# A nanobody against a RelE/ParE family toxin

A phenylalanine on a loop of the target offered its ring to the nanobody's framework, beside an aspartate, an asparagine and several aliphatic side chains on β-strands. The target was a type II toxin-antitoxin system RelE/ParE family toxin from Balneolaceae, possibly one domain of the full protein. All structures and outcomes here were computed, not measured.

Target sequence: MKLILFTGAAREDYQEAKKWYSEIDQHLGEHFESSIDHALRRVLENPVQFPIVSGDTRKALVRRFPFSVFYIIDEFNIVITAILHHRRNPKHQNR

Starting nanobody: DVQLQASGGGSVQAGGSLRLSCVASQNINSFLFMGWYRQVPGSQRERVALIVGDSTYYAGSVEGRFTISRDNAKNSIYLQMNNLKPEDSAVYYCRALRNSGYWGQGTQVTVSS

Co-folded model of the target and the binder:
Amino acid sequence: MKLILFTGAAREDYQEAKKWYSEIDQHLGEHFESSIDHALRRVLENPVQFPIVSGDTRKALVRRFPFSVFYIIDEFNIVITAILHHRRNPKHQNR
Amino acid sequence: DVQLQASGGGSVQAGGSLRLSCVASQNINSFLFMGWYRQVPGSQRERVALIVGDSTYYAGSVEGRFTISRDNAKNSIYLQMNNLKPEDSAVYYCRALRNSGYWGQGTQVTVSS
């Protein structure tokens, strides 16, 4: 069974987005968290179901939020490299 | 091309301690993660401990007893293994991920009851 790992950058992305939604409404922050969990579960169920968008990095859309989860498949792990708003391009991030 | 050199294995009595070291040939800040895996003959390699940025992950069987750490200046990671048990006996491998996974040579850990 593969393990979900977050890079430091991805952890910061998640925390920043969750904080932003939670400051608007705590329930909105909770819904964001649930939508991320849903996306991660789908990645674990079938890691290759989502398209490669750069190099070996794949992109999974987050339901109901304008965010995507970016990840790489490793033999033992799924490495989450970014969680970005659709108006941000990971190519222009220092990642 | 990344080379990983693992060391620090040996034989100890149950309850003892060992410290494994892994030195990388390149700057370890370039890796998405580094860590330790172990293998008992006839079994698959199993995850022991990983370090990903400032975060650590441990197998349940070693949590509380093993500590992974890094020293960026020495391009090294370490595995401090305390309160060792006979079931910790295995060949321990260092691993690093960048574009692909790299493995070090194994170092044998043997724990006598």

Residues are numbered sequentially along each chain, without an antibody numbering scheme. In the starting model, the binder's Tyr37, Arg95 and Trp103 gathered around that phenylalanine, target Phe76, while binder Phe33, Leu50, Val52 and Tyr57 covered target Leu5. Each design carried substitutions in the binder and was compared with the parent sequence, meaning the best one up to that point.

## Aspartate in place of Ser55, phenylalanine in place of Tyr57

This CDR2 variant had lower predicted affinity than the parent sequence. Ser55 had grazed target Arg11, and Tyr57 had rested on target Leu3 and Leu5. Adding a charge and removing a hydroxyl left no reliable model of the complex, so neither substitution could be singled out.

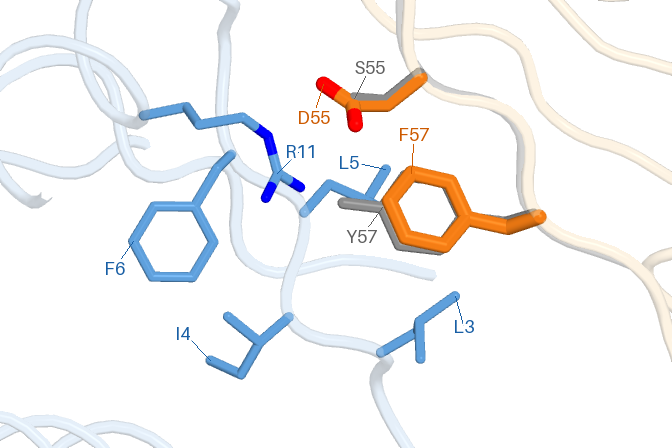
Asp55 and Phe57 laid onto the parent's pose near target Leu3, Leu5 and Arg11, with old side chains gray, new ones orange and target residues blue. Only one of the repeated predictions is pictured each time, with dashes for its possible hydrogen bonds; the text goes by what most predictions agree on, which may be fewer bonds.

## Serine in place of Asn29, aspartate in place of Ser100

These substitutions were expected to weaken the complex greatly. Neither Asn29 in CDR1 nor Ser100 in CDR3 had touched the target consistently, yet the variant could not be placed with confidence. The contacts did not explain the loss.

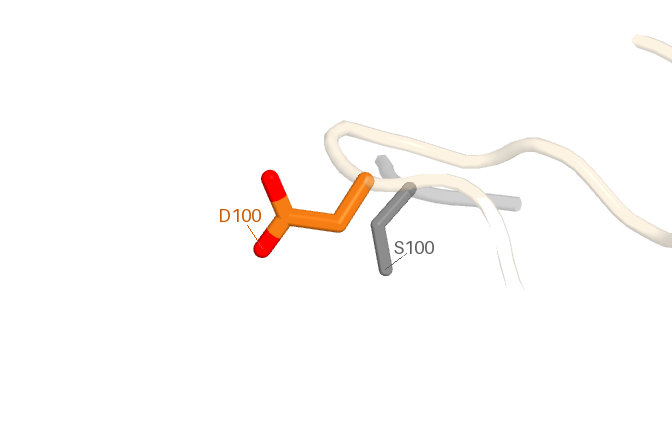
Aspartate in place of Ser100, with no target residue near enough to draw.

## Serine in place of Val52, threonine in place of Tyr57

The modelled complex with this CDR2 pair was about as tight as the parent's. Val52 had leaned on target Leu5, whereas serine met target Thr7 and hydrogen-bonded to the Gly8 backbone. Threonine only brushed Leu5, and binder Phe33 lost touch with target Asp74 and Asn77. The new polar contact may have offset the reduced packing.

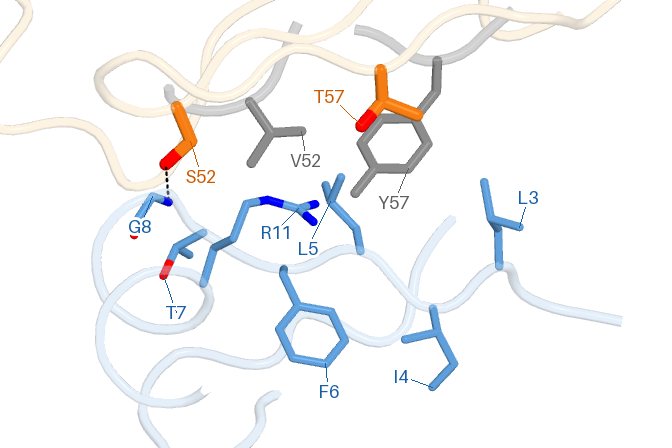
Ser52 and Thr57 beside the target stretch from Leu3 to Gly8, with Arg11.

## Isoleucine in place of Leu97

This CDR3 substitution compromised predicted affinity. Leu97 had lain against target Asp74, and with isoleucine no dependable pose emerged. The two side chains are isomers, but isoleucine branches nearer the backbone, so shape may have mattered more than hydrophobicity.

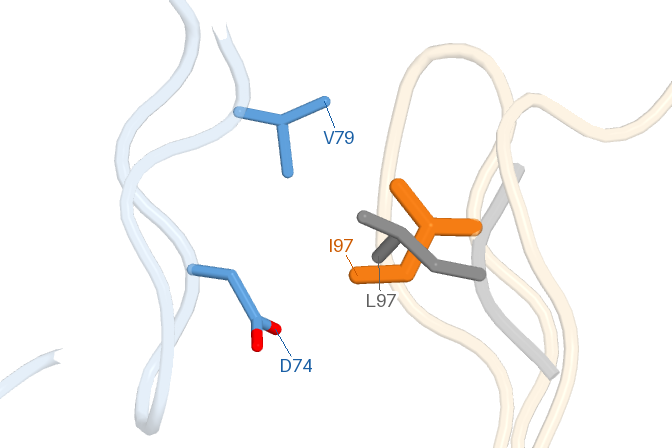
Isoleucine in place of Leu97, near target Asp74 and Val79.

## Tyrosine in place of Arg95

The Tyr95 variant had similar predicted affinity to the parent sequence. In CDR3, arginine had formed a salt bridge with target Asp74 and packed against Phe76. Tyrosine gave up both, but lay against Asp74 and hydrogen-bonded to it, suggesting that a neutral donor could also satisfy this carboxylate.

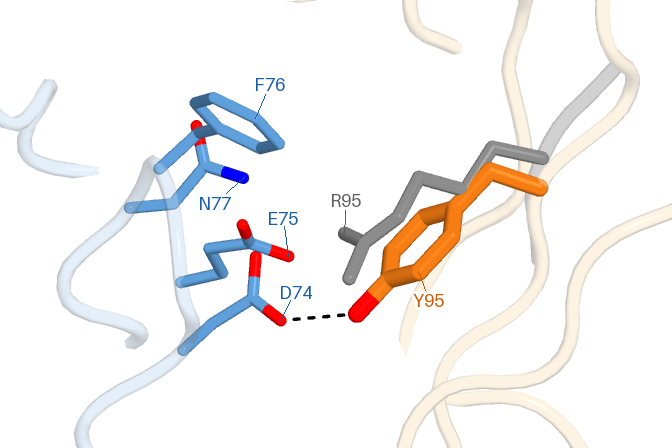
Tyrosine in place of Arg95, beside target Asp74, Glu75, Phe76 and Asn77.

## Histidine in place of Tyr57

Histidine here was expected to leave binding essentially unchanged. The smaller ring kept tyrosine's contact with target Leu3 but let go of Leu5, which other binder residues apparently covered well enough.

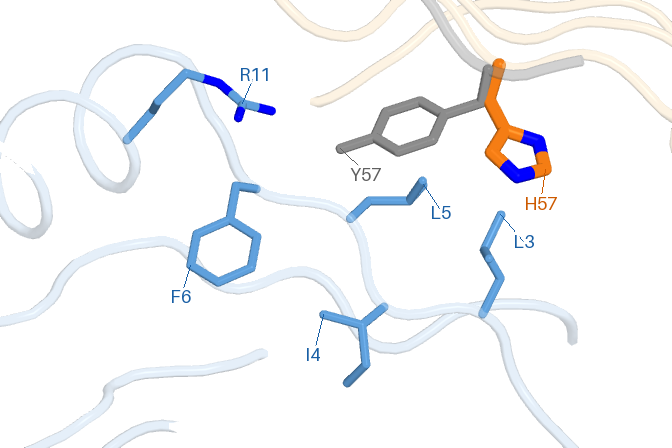
Histidine in place of Tyr57, near target Leu3 and Leu5.

## Threonine in place of Tyr57

With threonine alone, the computed complex was likely no different in strength from the parent's. Packing on target Leu3 and Leu5 dwindled to a light touch on Leu5, and binder Arg47 lost its hydrogen bond to the target Phe76 backbone. In this parent, the ring seemed dispensable.

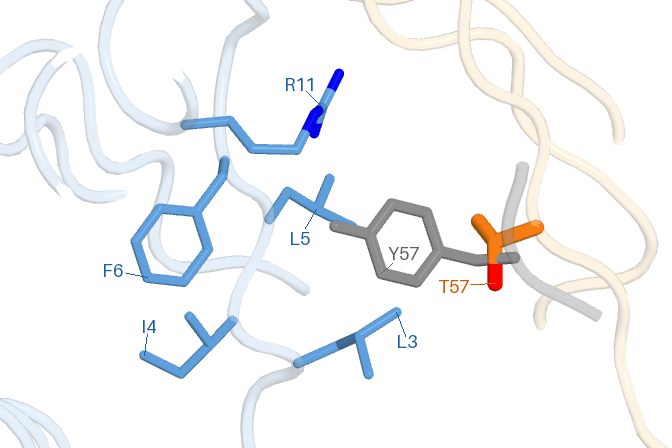
Threonine in place of Tyr57, near target Leu3 and Leu5.

## Isoleucine in place of Leu32, methionine in place of Arg95

Together these substitutions severely compromised predicted affinity, and no convincing pose remained. Leu32 in CDR1 had contacted target Val79, while Arg95 had engaged Asp74 and Phe76. Unlike arginine or tyrosine, methionine cannot donate a side-chain hydrogen bond to Asp74. That was a plausible cause, but isoleucine could also have contributed.

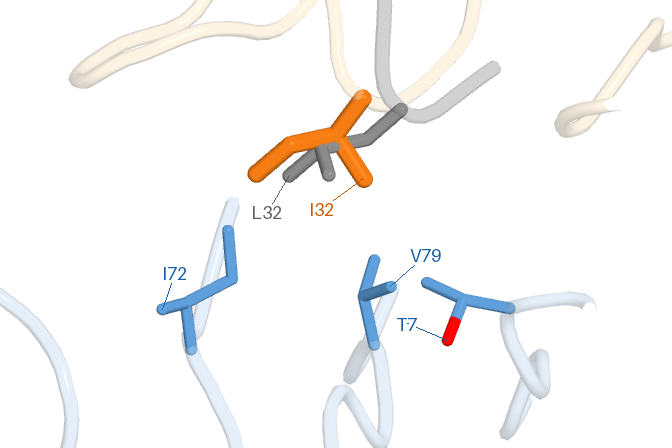
Isoleucine in place of Leu32, near target Thr7, Ile72 and Val79.

## Methionine in place of Leu32

The Met32 variant roughly matched the parent's predicted affinity. Its longer, flexible side chain kept leucine's contact with target Val79 and also reached Ile72 and Thr81. Touching more of the target did not in itself improve the design.

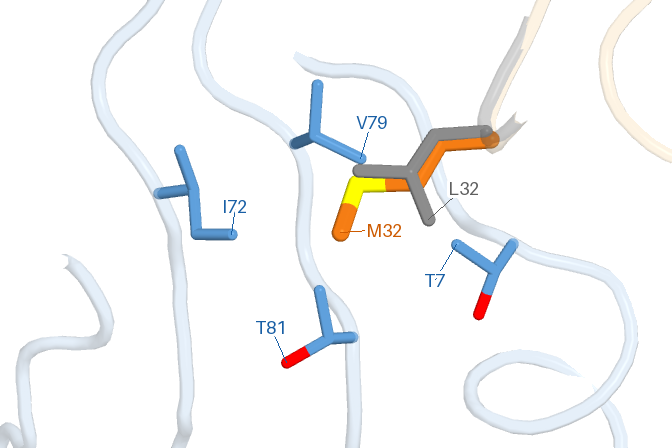
Methionine in place of Leu32, beside target Ile72, Val79 and Thr81.

## Tryptophan in place of Phe33, lysine in place of Leu97

This pair was expected to make the complex much weaker. Phe33 in CDR1 had sat among target Leu5, Asp74, Asn77 and Val79, with Leu97 also against Asp74. The variant had no trustworthy pose. Tryptophan may have been too bulky, or lysine a poor fit despite the nearby acid; the design could not separate these possibilities.

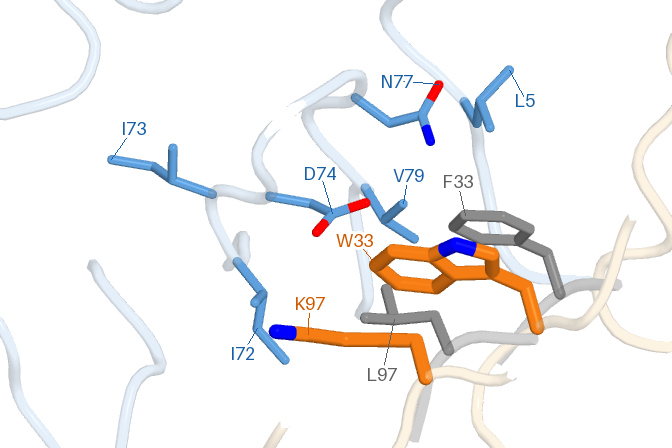
Trp33 and Lys97 near target Leu5, Asp74, Asn77 and Val79.

## Alanine in place of Val52

The modelled complex bearing alanine was about as tight as the parent's. Alanine still reached target Leu5, although binder Leu50 no longer did. Valine's extra bulk seemed to contribute little.

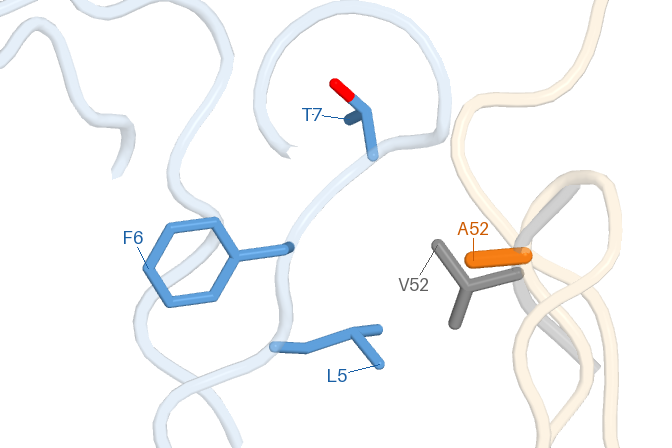
Alanine in place of Val52, near target Leu5, Phe6 and Thr7.

## Aspartate in place of both Gly53 and Ser55

These CDR2 substitutions boosted predicted affinity, and the design became the parent sequence. Gly53 had made no lasting contact, but Asp53 hydrogen-bonded to the backbone of target Gly8. Where Ser55 had skimmed target Arg11, Asp55 packed against it and formed a salt bridge. Both interactions made chemical sense, since carboxylates suit backbone NH groups and arginine alike, but this design alone could not apportion the credit.

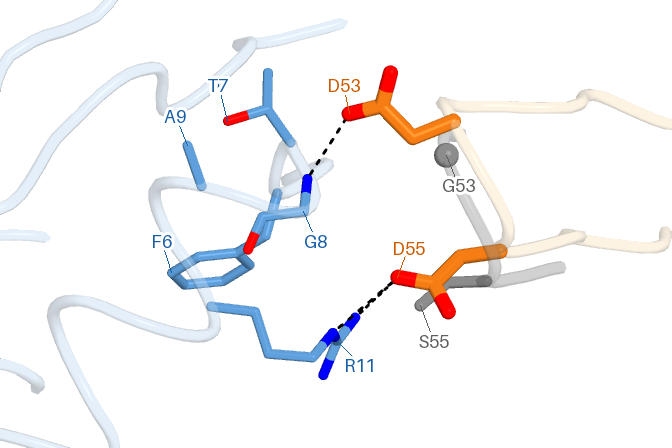
Asp53 and Asp55 beside target Gly8 and Arg11.

## Isoleucine in place of Ser30

The Ile30 variant had predicted affinity similar to that of the new parent. Neither side chain at this CDR1 position engaged the target steadily, so the added hydrophobic surface apparently found no partner.

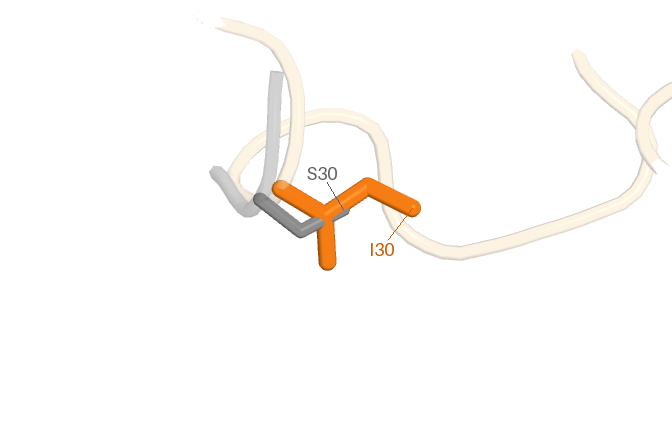
Isoleucine in place of Ser30, with no target residue close enough to show.

## Isoleucine in place of Leu97, alongside Asp53 and Asp55

In this background, isoleucine was expected to weaken the complex. It lay against target Asp74 as leucine had, and binder Arg95 gained a salt bridge with target Glu75. However, binder Phe33 lost contact with Asp74, and binder Tyr57 lost a hydrogen bond that the parent made to the target Phe6 backbone. The altered branching may have shifted how the nanobody sat.

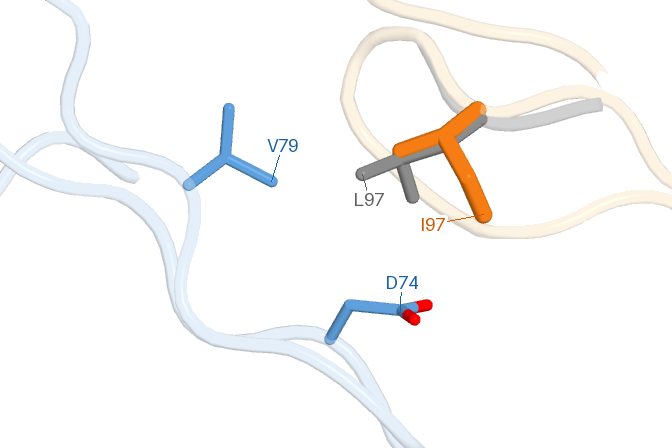
Ile97 near target Asp74 and Val79.

## Glycine in place of Val52

The predicted complex bearing glycine was tighter than the parent's, and this design became the parent sequence. Valine's contact with target Leu5 disappeared, and glycine made no steady contact of its own. Binder Phe33 gained target Phe6 while leaving Asp74 and Asn77. Removing the side chain altogether may have let CDR2 and its neighbours settle differently, although alanine and serine had brought no gain in the earlier background.

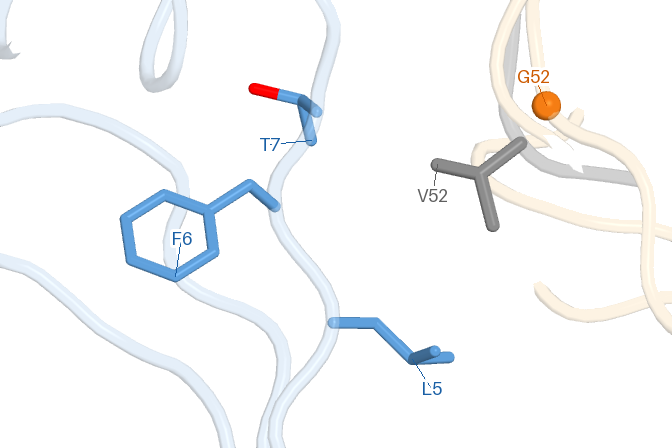
Glycine in place of Val52, near target Leu5, Phe6 and Thr7.

## Serine in place of Asp55

Restoring serine boosted predicted affinity and gave the next parent sequence. The salt bridge with target Arg11 was lost, and serine only grazed Phe6 and Arg11. The contacts did not explain the gain, though exposed salt bridges often barely repay the cost of shedding water. With Gly52 present, Asp55 was unnecessary, which suggested that Asp53 had been the useful member of the pair.

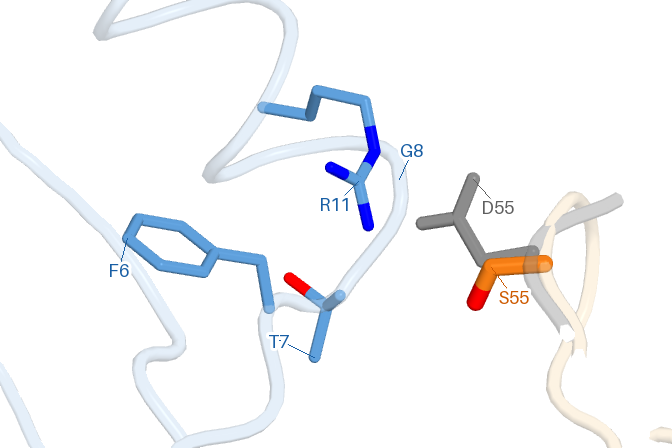
Serine in place of Asp55, near target Phe6 and Arg11.

## Glutamate in place of Leu97

The Glu97 variant had lower predicted affinity than the parent sequence. Glutamate kept leucine's packing on target Asp74 and added a hydrogen bond to Asn77, but brought two negative charges close together. Repulsion probably outweighed the new bond.

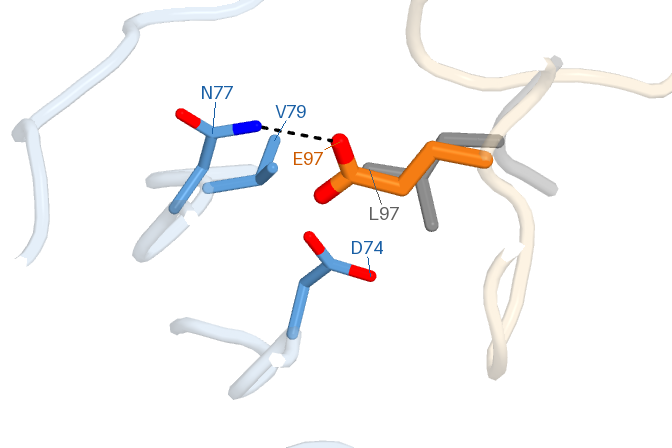
Glutamate in place of Leu97, beside target Asp74, Asn77 and Val79.

## Alanine in place of Leu50

This CDR2 substitution was expected to weaken the complex greatly. Leucine had packed on target Leu5, which alanine scarcely reached. Binder Tyr57 moved from target Leu3 to Leu5 and hydrogen-bonded to the Phe6 backbone, while binder Arg47 traded its bond to the target Phe76 backbone for one to Asn77. Binder Asp53 also lost its bond to target Gly8. Leu50 therefore seemed to hold the surrounding contacts in register.

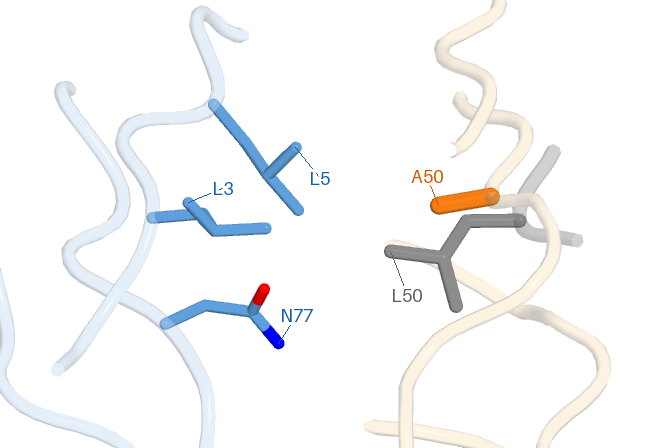
Alanine in place of Leu50, near target Leu3, Leu5 and Asn77.

## Serine in place of Tyr57

The modelled complex bearing serine was far looser than the parent's. Tyrosine's packing on target Leu3 shrank to a slight touch. Elsewhere, binder Phe33 left target Phe6, and hydrogen bonds from binder Tyr37 to target Asn77 and from binder Asp53 to target Gly8 vanished. Threonine had been tolerated earlier, so either serine was too small or the remodelled CDR2 depended more on the ring.

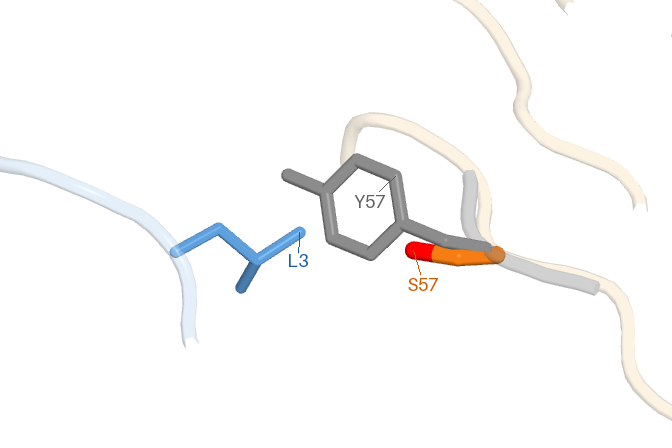
Serine in place of Tyr57, near target Leu3.

## The best design

The best design carried glycine in place of Val52 and aspartate in place of Gly53, with position 55 back to serine. It had a confidently modelled interface and was predicted to bind far better than the starting nanobody.

Final nanobody: DVQLQASGGGSVQAGGSLRLSCVASQNINSFLFMGWYRQVPGSQRERVALIGDDSTYYAGSVEGRFTISRDNAKNSIYLQMNNLKPEDSAVYYCRALRNSGYWGQGTQVTVSS

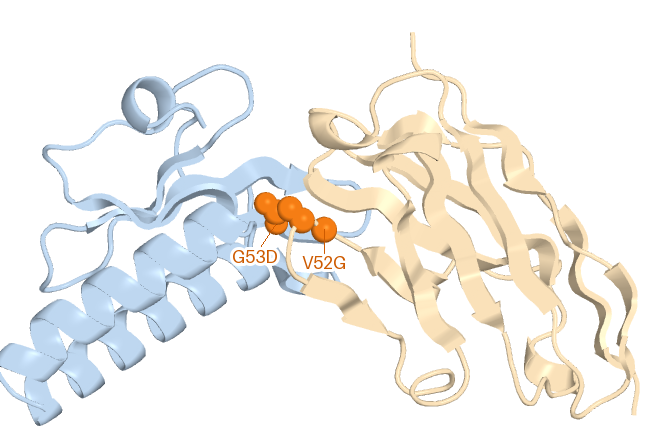
The whole final complex, with the target pale blue, the binder pale orange and side chains that differ from the start as orange spheres.

## What this target wanted from a binder

The predictions favored hydrophobic cover for the target's strands: binder Leu50 on Leu5, Phe33 on Leu5, Phe6 and Val79, and Tyr57 on Leu3. Beside these, they favored glycine at binder position 52, an aspartate at 53 to meet the target Gly8 backbone, and serine over aspartate at 55.

Around target Phe76, the best model kept the framework aromatics Tyr37 and Trp103, with Tyr37 hydrogen-bonded to target Asn77 and binder Arg47 to the Phe76 backbone; these framework positions were never varied. Target Asp74 appeared best served by a hydrogen-bond donor at binder position 95, arginine or tyrosine, and by leucine at 97.

The predictions disfavored isoleucine or glutamate at 97, alanine at 50 and, in the remodelled CDR2, serine at 57. They also cautioned against judging a substitution by its new contacts alone, because added packing or a salt bridge did not reliably improve a design.